Engineer: The target is a response regulator transcription factor from Cellulomonas.

Target sequence: APRRAQRGGWGNLELTEREHQVLVRLRSTMTTTEIAAVLFVSTNTVKTHQRSIYRKLGVAGRRDAIRVAAERGLL

Starting nanobody, numbered sequentially: QVQLVESGGGLVQPGGSLRLSCAASRSVSSSYNMGWYRQAPGKERESVASHLSDGSTDYADSVKGRFTISRDNAKNTVYLQMNSLKPEDTAVYYCTTVHVLTARYSWGQGTQVTVSS

Backbone model:
Amino acid sequence: APRRAQRGGWGNLELTEREHQVLVRLRSTMTTTEIAAVLFVSTNTVKTHQRSIYRKLGVAGRRDAIRVAAERGLL
Amino acid sequence: QVQLVESGGGLVQPGGSLRLSCAASRSVSSSYNMGWYRQAPGKERESVASHLSDGSTDYADSVKGRFTISRDNAKNTVYLQMNSLKPEDTAVYYCTTVHVLTARYSWGQGTQVTVSS
């Protein structure tokens, strides 16, 4: 629908608290499974947060997410 | 390696309360996230509550408002206060620690909680 981009979290570029918790750990060498263990969530939950982080930062992957987040003072 | 000892489980009527404790063998304050999982017969293990080293907490939707996790760093102990217990809360409850940098984890042996009239 033509209004979908204006209705929900898709227009909100701020990271949630859980997204920030995942982002901080992307700086490490941890796998998705290890991040899930540390945060007491499923691997699918971590992957969902990763996709949202990448979308909000305008990046496609982990290395760029870390770089852009550092540039913006989010790390 | 962190050794964990759970206590406080038992049999309780619906609507009742229990307080679970998990004592760790060493200091876990800034280096470890701690939490509780549970596993009911025939079901997969699920996260119940977590207390991260930065003080943040989270809960499964099924227990929000009824369970409260807390941590006493001086005693290296995490607690789970369980109020308004329901039969579906019946499970073995496991305490876990996870090192914040290495993701190395430890599990206790579990404590049985049974909610039955």

Analyst: The structures and binding effects here are model predictions, so experiments might show something different.

Engineer: How does the nanobody mutant p.Ser50Gly/p.Thr96Val/p.Val100Thr bind compared with the starting template?

Analyst: It is predicted to bind more weakly, so the template stays. The replacements remove a small side chain in CDR2 and trade hydroxyl and methyl groups at two CDR3 positions. Neither design has a reliable placement on the target, so contacts cannot explain the difference.

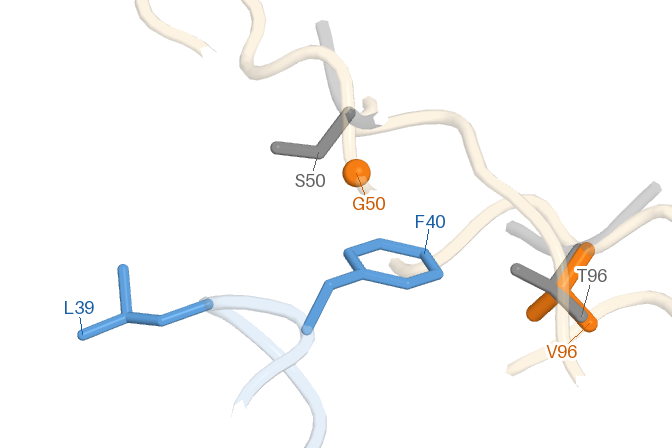
Replacements p.Ser50Gly/p.Thr96Val, with old side chains in gray, new ones in orange, and target Leu39 and Phe40 in blue. In every panel, a dashed line is a polar contact in that particular model; only those that persist from model to model count as bonds in the text.

Engineer: Would you keep or drop p.Val98Phe/p.Leu101Phe?

Analyst: Drop it; predicted binding suffers. Two aliphatic side chains in CDR3 become larger aromatic rings. The binding mode is uncertain both before and after, which leaves the cause open.

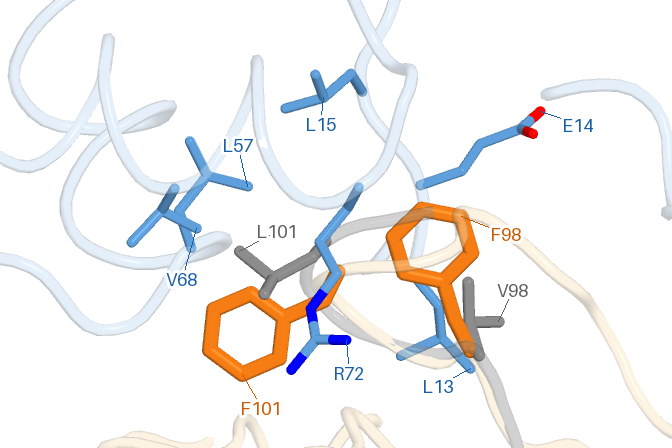
Replacements p.Val98Phe/p.Leu101Phe with target Leu13, Leu15, Val68 and Arg72, the old binder overlaid on the new pose.

Engineer: Consider p.Val100Thr/p.Leu101Phe. Does it raise, lower or preserve binding?

Analyst: It raises predicted binding and becomes the template. A defined pose now appears, in which CDR3 Thr100 hydrogen bonds to target Arg25 through both backbone and side chain, while binder Phe101 rests against target Val24. Threonine offers a hydroxyl that valine lacks, and the ring suits a nonpolar neighbour. Each replacement also occurs in a weaker mutant, so the benefit may depend on the pairing.

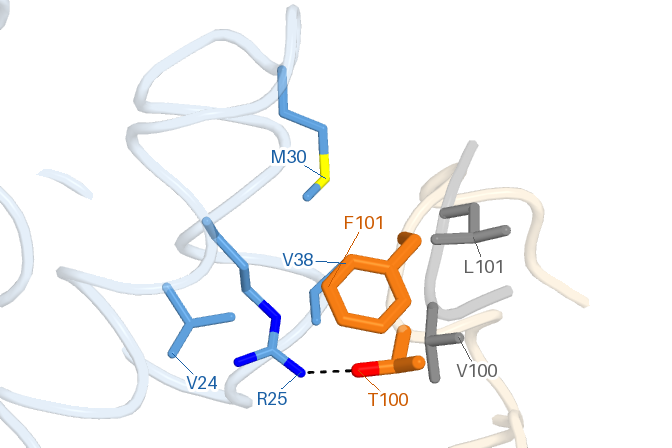
Replacements p.Val100Thr/p.Leu101Phe with target Val24, Arg25, Met30 and Val38.

Engineer: Is p.Met34Leu/p.Thr57Tyr/p.Thr96Val something I'd regret ordering?

Analyst: Probably; computed binding gets much worse. In the template, CDR1 Met34 grazes target Phe40, CDR3 Thr96 packs against that ring, and CDR2 Thr57 has no consistent partner. The mutant has no dependable pose. Either the altered surroundings of the ring or the bulky tyrosine could be responsible.

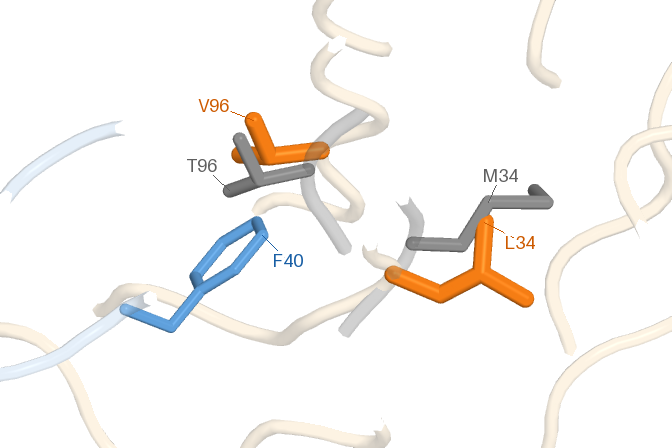
Replacements p.Met34Leu/p.Thr96Val with target Phe40.

Engineer: Should p.Asp58Ser/p.Val98Phe bind worse than the template?

Analyst: Yes, far worse in the prediction. CDR2 Asp58 forms a salt bridge with target Arg18, and CDR3 Val98 sits against target Ala37, Val38 and Phe40. Giving up the charge while enlarging a packed side chain may upset the fit, but the mutant cannot be placed well enough to tell.

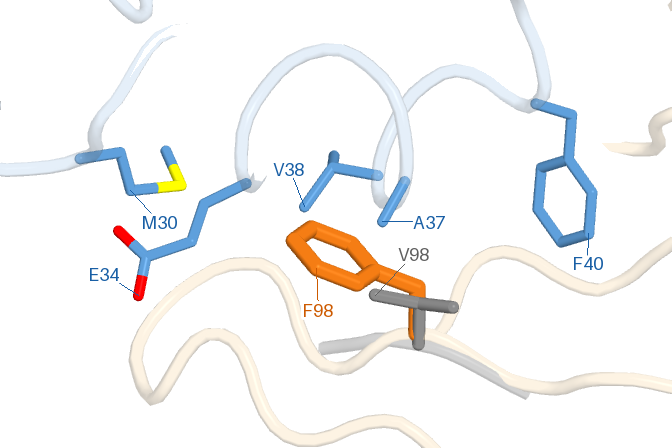
Replacement p.Val98Phe with target Ala37, Val38 and Phe40, the mutant overlaid on the earlier pose.

Engineer: Does p.Ser50Gly/p.Val98Phe reduce affinity?

Analyst: Yes, predicted affinity falls sharply, and no clear pose remains. Binder Ser50 and Val98 both lie against target Phe40 in the template. Glycine frees space beside that ring and phenylalanine demands more, but this exchange is apparently not tolerated with the rest of the template unchanged.

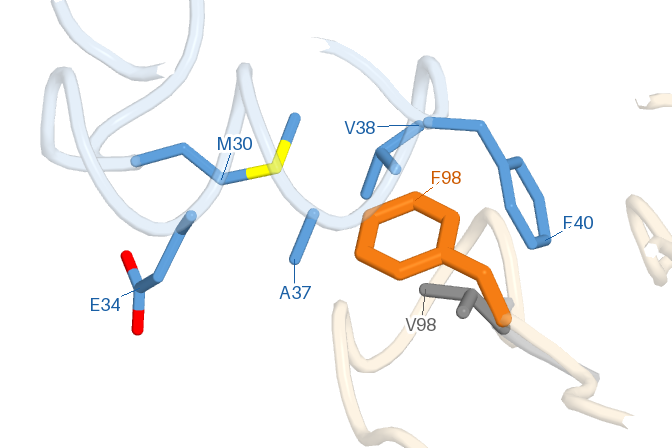
Replacement p.Val98Phe on the earlier pose, with target Met30, Glu34, Ala37, Val38 and Phe40.

Engineer: Describe how p.Ser50Gly/p.Asp58Ser/p.Val98Phe binds compared with the template.

Analyst: It is predicted to bind far more tightly, and all three replacements carry forward. In place of the salt bridge, binder Ser58 hydrogen bonds to target Arg18 and the backbone of target Leu39, and also meets target Phe40. Binder Gly50 only brushes that ring, while Phe98 covers the same target patch as valine did. Elsewhere in CDR2, Leu52 shifts from target Gln21 to Leu39, Ser56 gains a hydrogen bond to target Gln21, and the Thr57 backbone gains one to target Arg18.

The mutants lacking either Gly50 or Ser58 fare badly, so both appear necessary alongside Phe98. Perhaps the two smaller residues together let CDR2 settle closer. The contribution of Phe98 itself is not isolated.

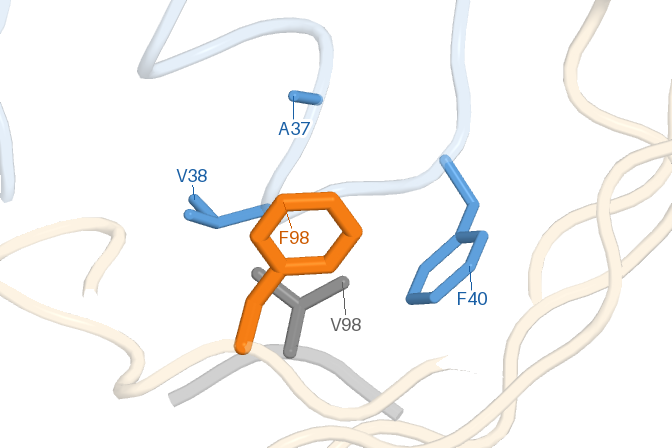
Replacement p.Val98Phe with target Ala37, Val38 and Phe40.

Engineer: Would you keep p.Gly50Ile/p.Leu52His or drop it?

Analyst: Drop it; modelled binding suffers badly, and the placement becomes uncertain. Isoleucine adds a branched side chain where binder Gly50 skims target Phe40. Histidine puts a polar ring where binder Leu52 meets target Leu39. Crowding and a poorer hydrophobic match are both plausible.

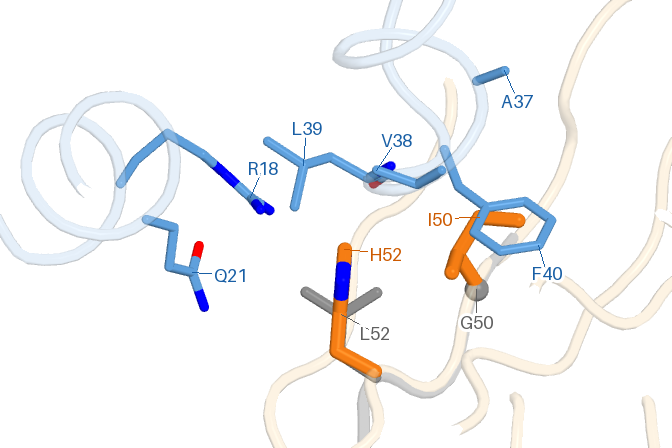
Replacements p.Gly50Ile/p.Leu52His on the earlier pose, with target Gln21, Leu39 and Phe40.

Engineer: Take p.Ser58Met/p.Thr102Val. Is binding raised, lowered or preserved?

Analyst: It is greatly lowered in the prediction, with no settled pose. Methionine is longer than binder Ser58 and lacks its hydroxyl, so it probably forfeits the hydrogen bonds to target Arg18 and the Leu39 backbone. CDR3 Thr102 has only marginal contact with target Met30, though its replacement could also matter.

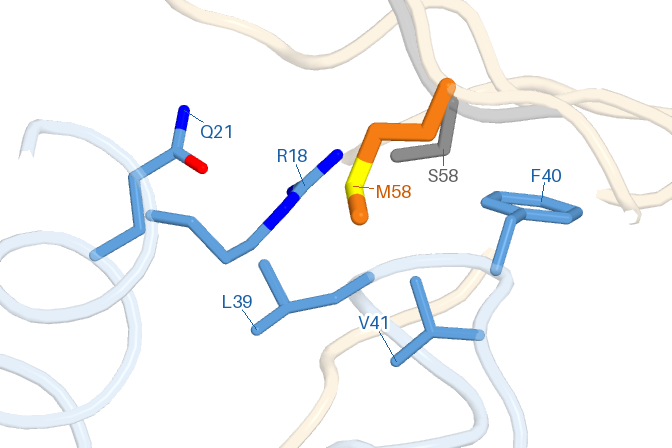
Replacement p.Ser58Met on the earlier pose, with target Arg18, Leu39 and Phe40.

Engineer: Would I regret ordering p.Leu52Phe/p.Ser58Asn?

Analyst: Probably; binding is expected to be much worse. Both CDR2 side chains grow, one against target Leu39 and the other among target Arg18, Leu39 and Phe40. Asparagine can still hydrogen bond, but with a different reach from serine. Space may be tight here, although there is no trustworthy mutant pose to confirm it.

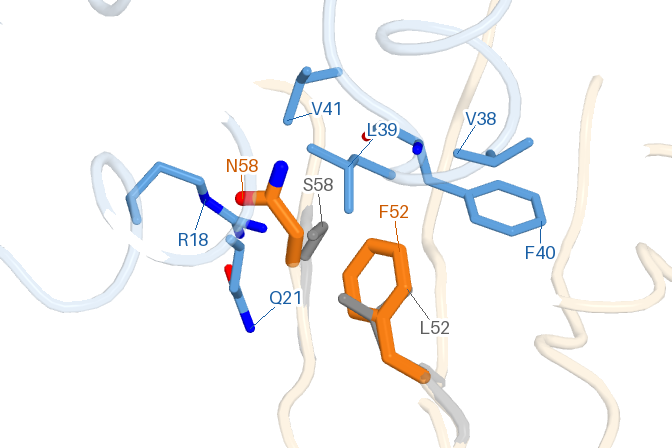
Replacements p.Leu52Phe/p.Ser58Asn on the earlier pose, with target Arg18, Gln21, Leu39 and Phe40.

Engineer: For deciding what to keep, should p.Gly35Val/p.Leu52Tyr/p.Thr100Pro bind worse than the template?

Analyst: Yes, it is computed to be far worse, without a defined binding mode. Valine adds bulk where CDR1 Gly35 lightly touches target Phe40, and tyrosine enlarges the residue facing target Leu39. Proline removes the binder's Thr100 hydroxyl and constrains a backbone that bonds to target Arg25. Any of these could do the damage.

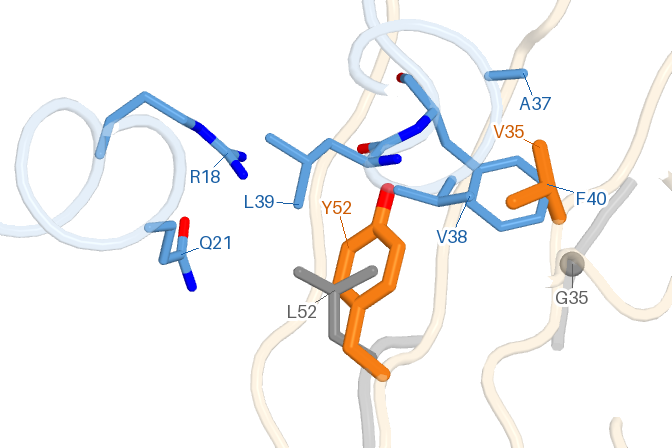
Replacements p.Gly35Val/p.Leu52Tyr on the earlier pose, with target Gln21, Leu39 and Phe40.

Engineer: Does p.Gly50Asp/p.Thr96Val reduce affinity for the target?

Analyst: Yes, it greatly reduces predicted affinity. Binder Gly50 and Thr96 both just graze target Phe40 in this template, and the mutant finds no convincing placement. Valine is about the size of threonine, whereas aspartate brings bulk and charge beside a nonpolar ring, making it the likelier culprit.

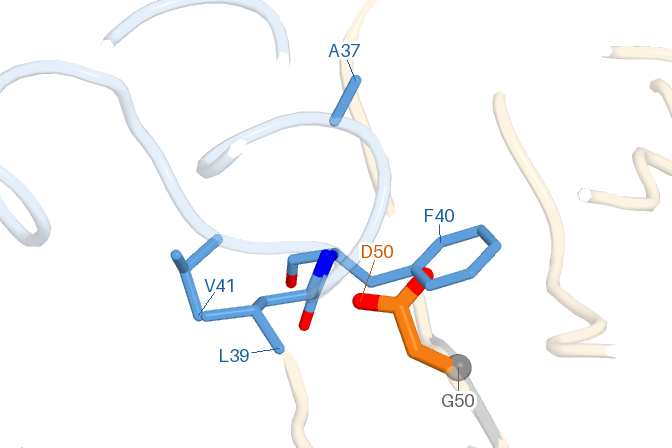
Replacement p.Gly50Asp on the earlier pose, with target Ala37, Leu39, Phe40 and Val41.

Engineer: How does p.Thr57Asp/p.Phe98Trp compare with the template?

Analyst: It binds far more weakly in the model, and its pose is unresolved. Tryptophan may be too large for the place binder Phe98 occupies against target Ala37, Val38 and Phe40. Binder Thr57 bonds to target Arg18 through its backbone, so an acidic side chain there need not yield a salt bridge.

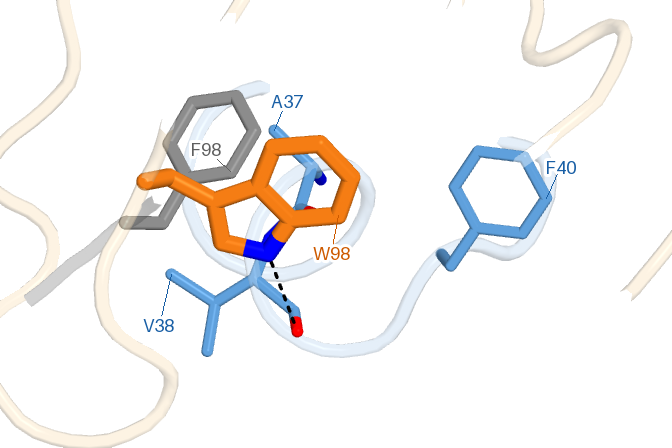
Replacement p.Phe98Trp with target Ala37, Val38 and Phe40.

Engineer: Is p.Met34Tyr/p.Thr100Trp one to keep or drop?

Analyst: Drop it; expected binding falls steeply. Tryptophan lacks the hydroxyl that binder Thr100 offers target Arg25. Binder Met34 hardly reaches target Phe40, and this position usually points into the nanobody core, where tyrosine could disturb packing. With no reliable mutant pose, both explanations remain inferences.

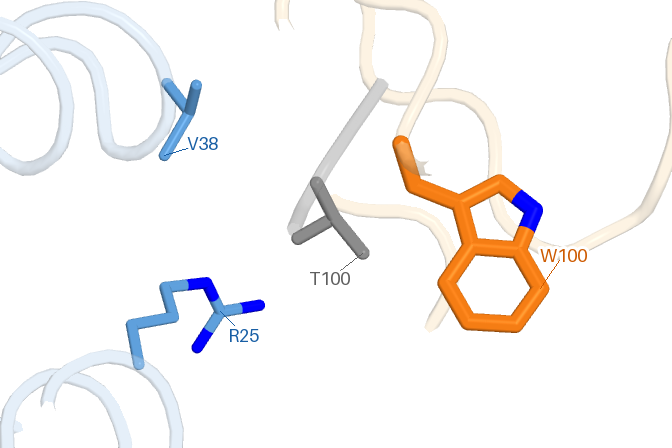
Replacement p.Thr100Trp on the earlier pose, with target Arg25 and Val38.

Engineer: Consider p.Ser56Thr/p.Phe98Ser. Does binding rise, fall or hold?

Analyst: Predicted binding falls a long way. Binder Thr56 keeps the hydrogen bond to target Gln21, but Ser98 only skims target Val38, where phenylalanine covers Ala37, Val38 and Phe40. Binder Tyr37 gains a hydrogen bond to the backbone of target Ala37, and binder Tyr105 packs against that alanine. These gains apparently cannot make up for the lost hydrophobic cover.

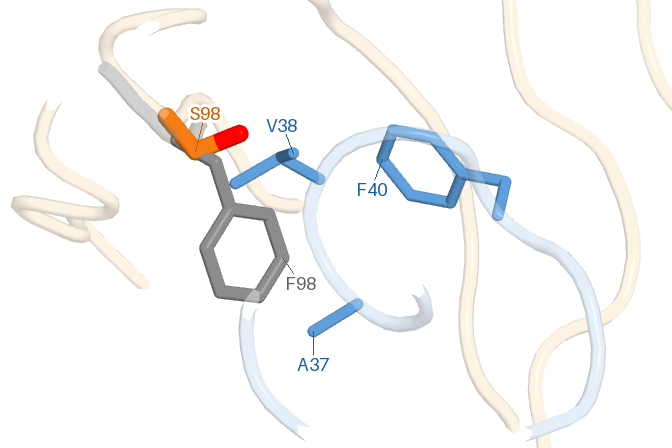
Replacement p.Phe98Ser with target Ala37, Val38 and Phe40.

Engineer: Is p.Leu52Val/p.Thr100Phe an order I'd regret?

Analyst: Probably; modelled binding gets far worse, and the mutant has no definite position on the target. Valine is shorter than binder Leu52 and may not reach target Leu39. Phenylalanine cannot reproduce the side-chain hydrogen bond from binder Thr100 to target Arg25. Either loss could account for the result.

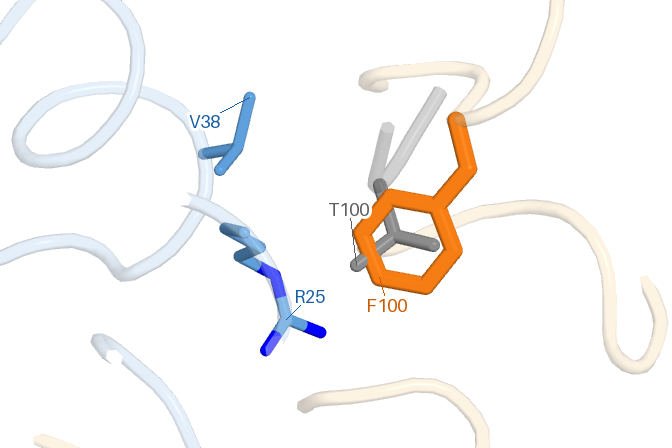
Replacement p.Thr100Phe on the earlier pose, with target Arg25 and Val38.

Engineer: Should p.Met34Leu/p.Thr96Val bind worse than the template?

Analyst: No, it is predicted to bind better and becomes the template. Binder Leu34 touches target Phe40 as lightly as methionine does, but Val96 now packs against the ring, as does binder Leu52. Trading a hydroxyl for a methyl plausibly suits this nonpolar site, though neither replacement is isolated. The same pair fares badly with p.Thr57Tyr on an earlier template, so that loss may reflect the tyrosine or the different background.

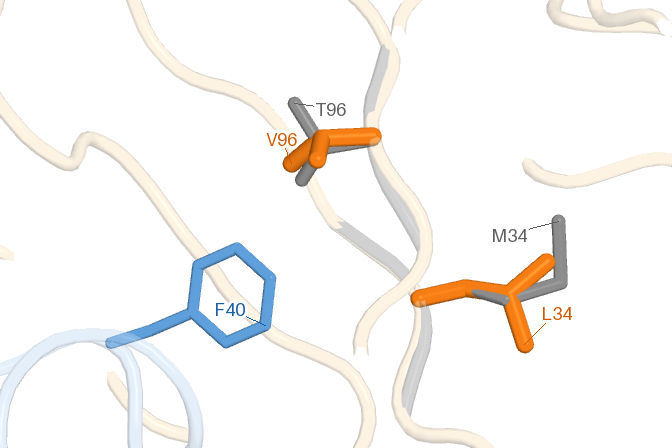
Replacements p.Met34Leu/p.Thr96Val with target Phe40.

Engineer: Does p.Gly50Arg/p.Ala103Tyr reduce affinity?

Analyst: Yes, computed affinity drops greatly. In the template, binder Gly50 brushes target Phe40, and CDR3 Ala103 rests against target Met30 and Glu34. The mutant adopts a different pose. Its Arg50 lies against target Glu14 and Thr16, forming a salt bridge with the glutamate and a hydrogen bond to the backbone of target Leu15, while its Tyr103 meets target Leu13 and Arg72. The larger side chains probably do not fit the original site, and the new contacts seem a poor substitute.

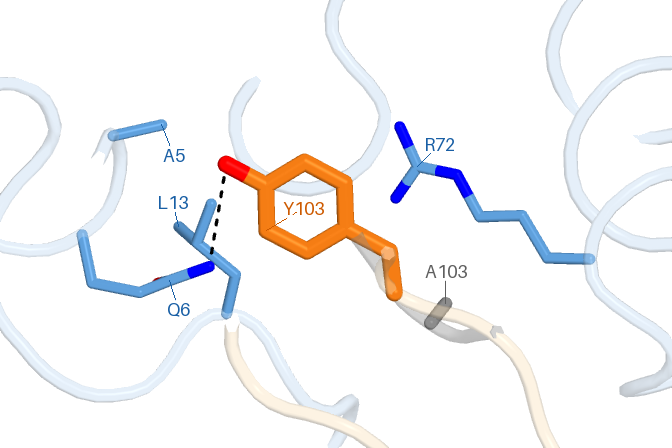
Replacement p.Ala103Tyr with target Ala5, Gln6, Leu13 and Arg72, the old binder overlaid on the new pose.

Engineer: Describe how p.Thr100Trp/p.Ala103Met binds compared with the template.

Analyst: It is predicted to bind far more weakly, with no clear pose, so the template stays. Tryptophan again removes the hydroxyl that binder Thr100 presents to target Arg25, and methionine may crowd the spot where binder Ala103 meets target Met30 and Glu34. The two effects cannot be separated.

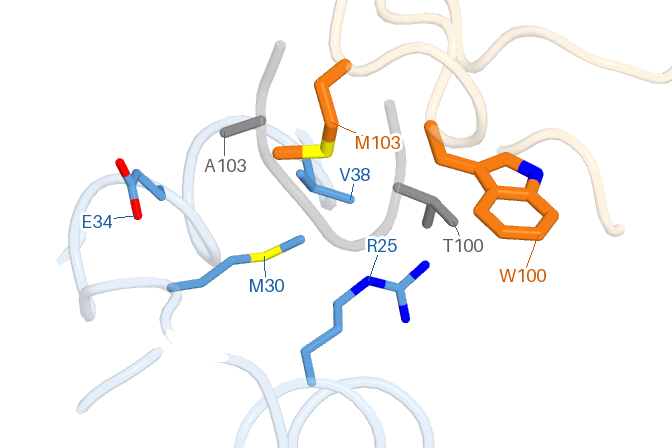
Replacements p.Thr100Trp/p.Ala103Met with target Arg25, Met30, Glu34 and Val38.

Engineer: Which design comes out best overall?

Analyst: The one carrying p.Met34Leu/p.Ser50Gly/p.Asp58Ser/p.Thr96Val/p.Val98Phe/p.Val100Thr/p.Leu101Phe. It has a well-defined interface and is predicted to bind far better than the starting nanobody.

Final sequence: QVQLVESGGGLVQPGGSLRLSCAASRSVSSSYNLGWYRQAPGKERESVAGHLSDGSTSYADSVKGRFTISRDNAKNTVYLQMNSLKPEDTAVYYCVTFHTFTARYSWGQGTQVTVSS

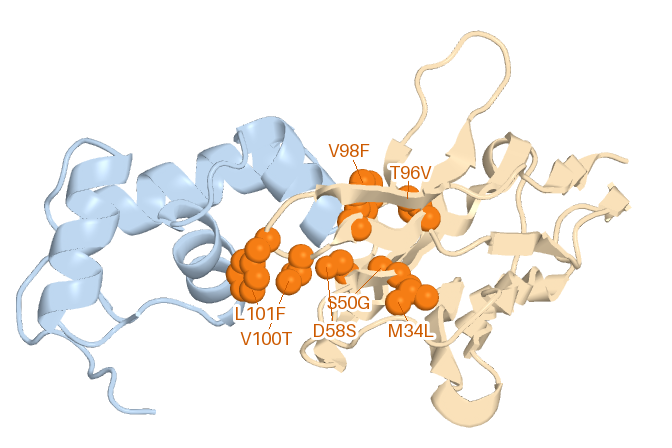
The whole final complex, with the target in pale blue, the binder in pale orange, and side chains that differ from the start as orange spheres.

Engineer: What does this target want from a binder?

Analyst: The predictions favor a snug, largely nonpolar pocket around target Phe40, lined by binder Tyr37, Ser47, Leu52, Ser58, Val96 and Phe98, with Gly50 apparently leaving room. Binder Phe98 also covers target Ala37 and Val38, and binder Leu52 meets target Leu39.

Around that pocket they favor short polar side chains. Binder Ser58 and the Thr57 backbone hydrogen bond to target Arg18, binder Asp54 and Ser56 to target Gln21, and binder Thr100 to target Arg25. Binder Asn33 and Ser58 hold the target backbone at Val38 and Leu39, respectively. CDR3 completes the interface with the Phe101 ring against target Val24 and Arg25, and the small Ala103 against target Met30 and Glu34.

The predictions argue against bulk or charge at binder position 50, larger residues at 58 or 103, rings or a shorter chain at 52, serine or tryptophan at 98, and losing the threonine at 100. Each of these warnings comes from mutants with several replacements, so individual blame is uncertain. Combinations matter too: Gly50, Ser58 and Phe98 are favored together, even though the two pairs tried from that set are predicted to bind far worse.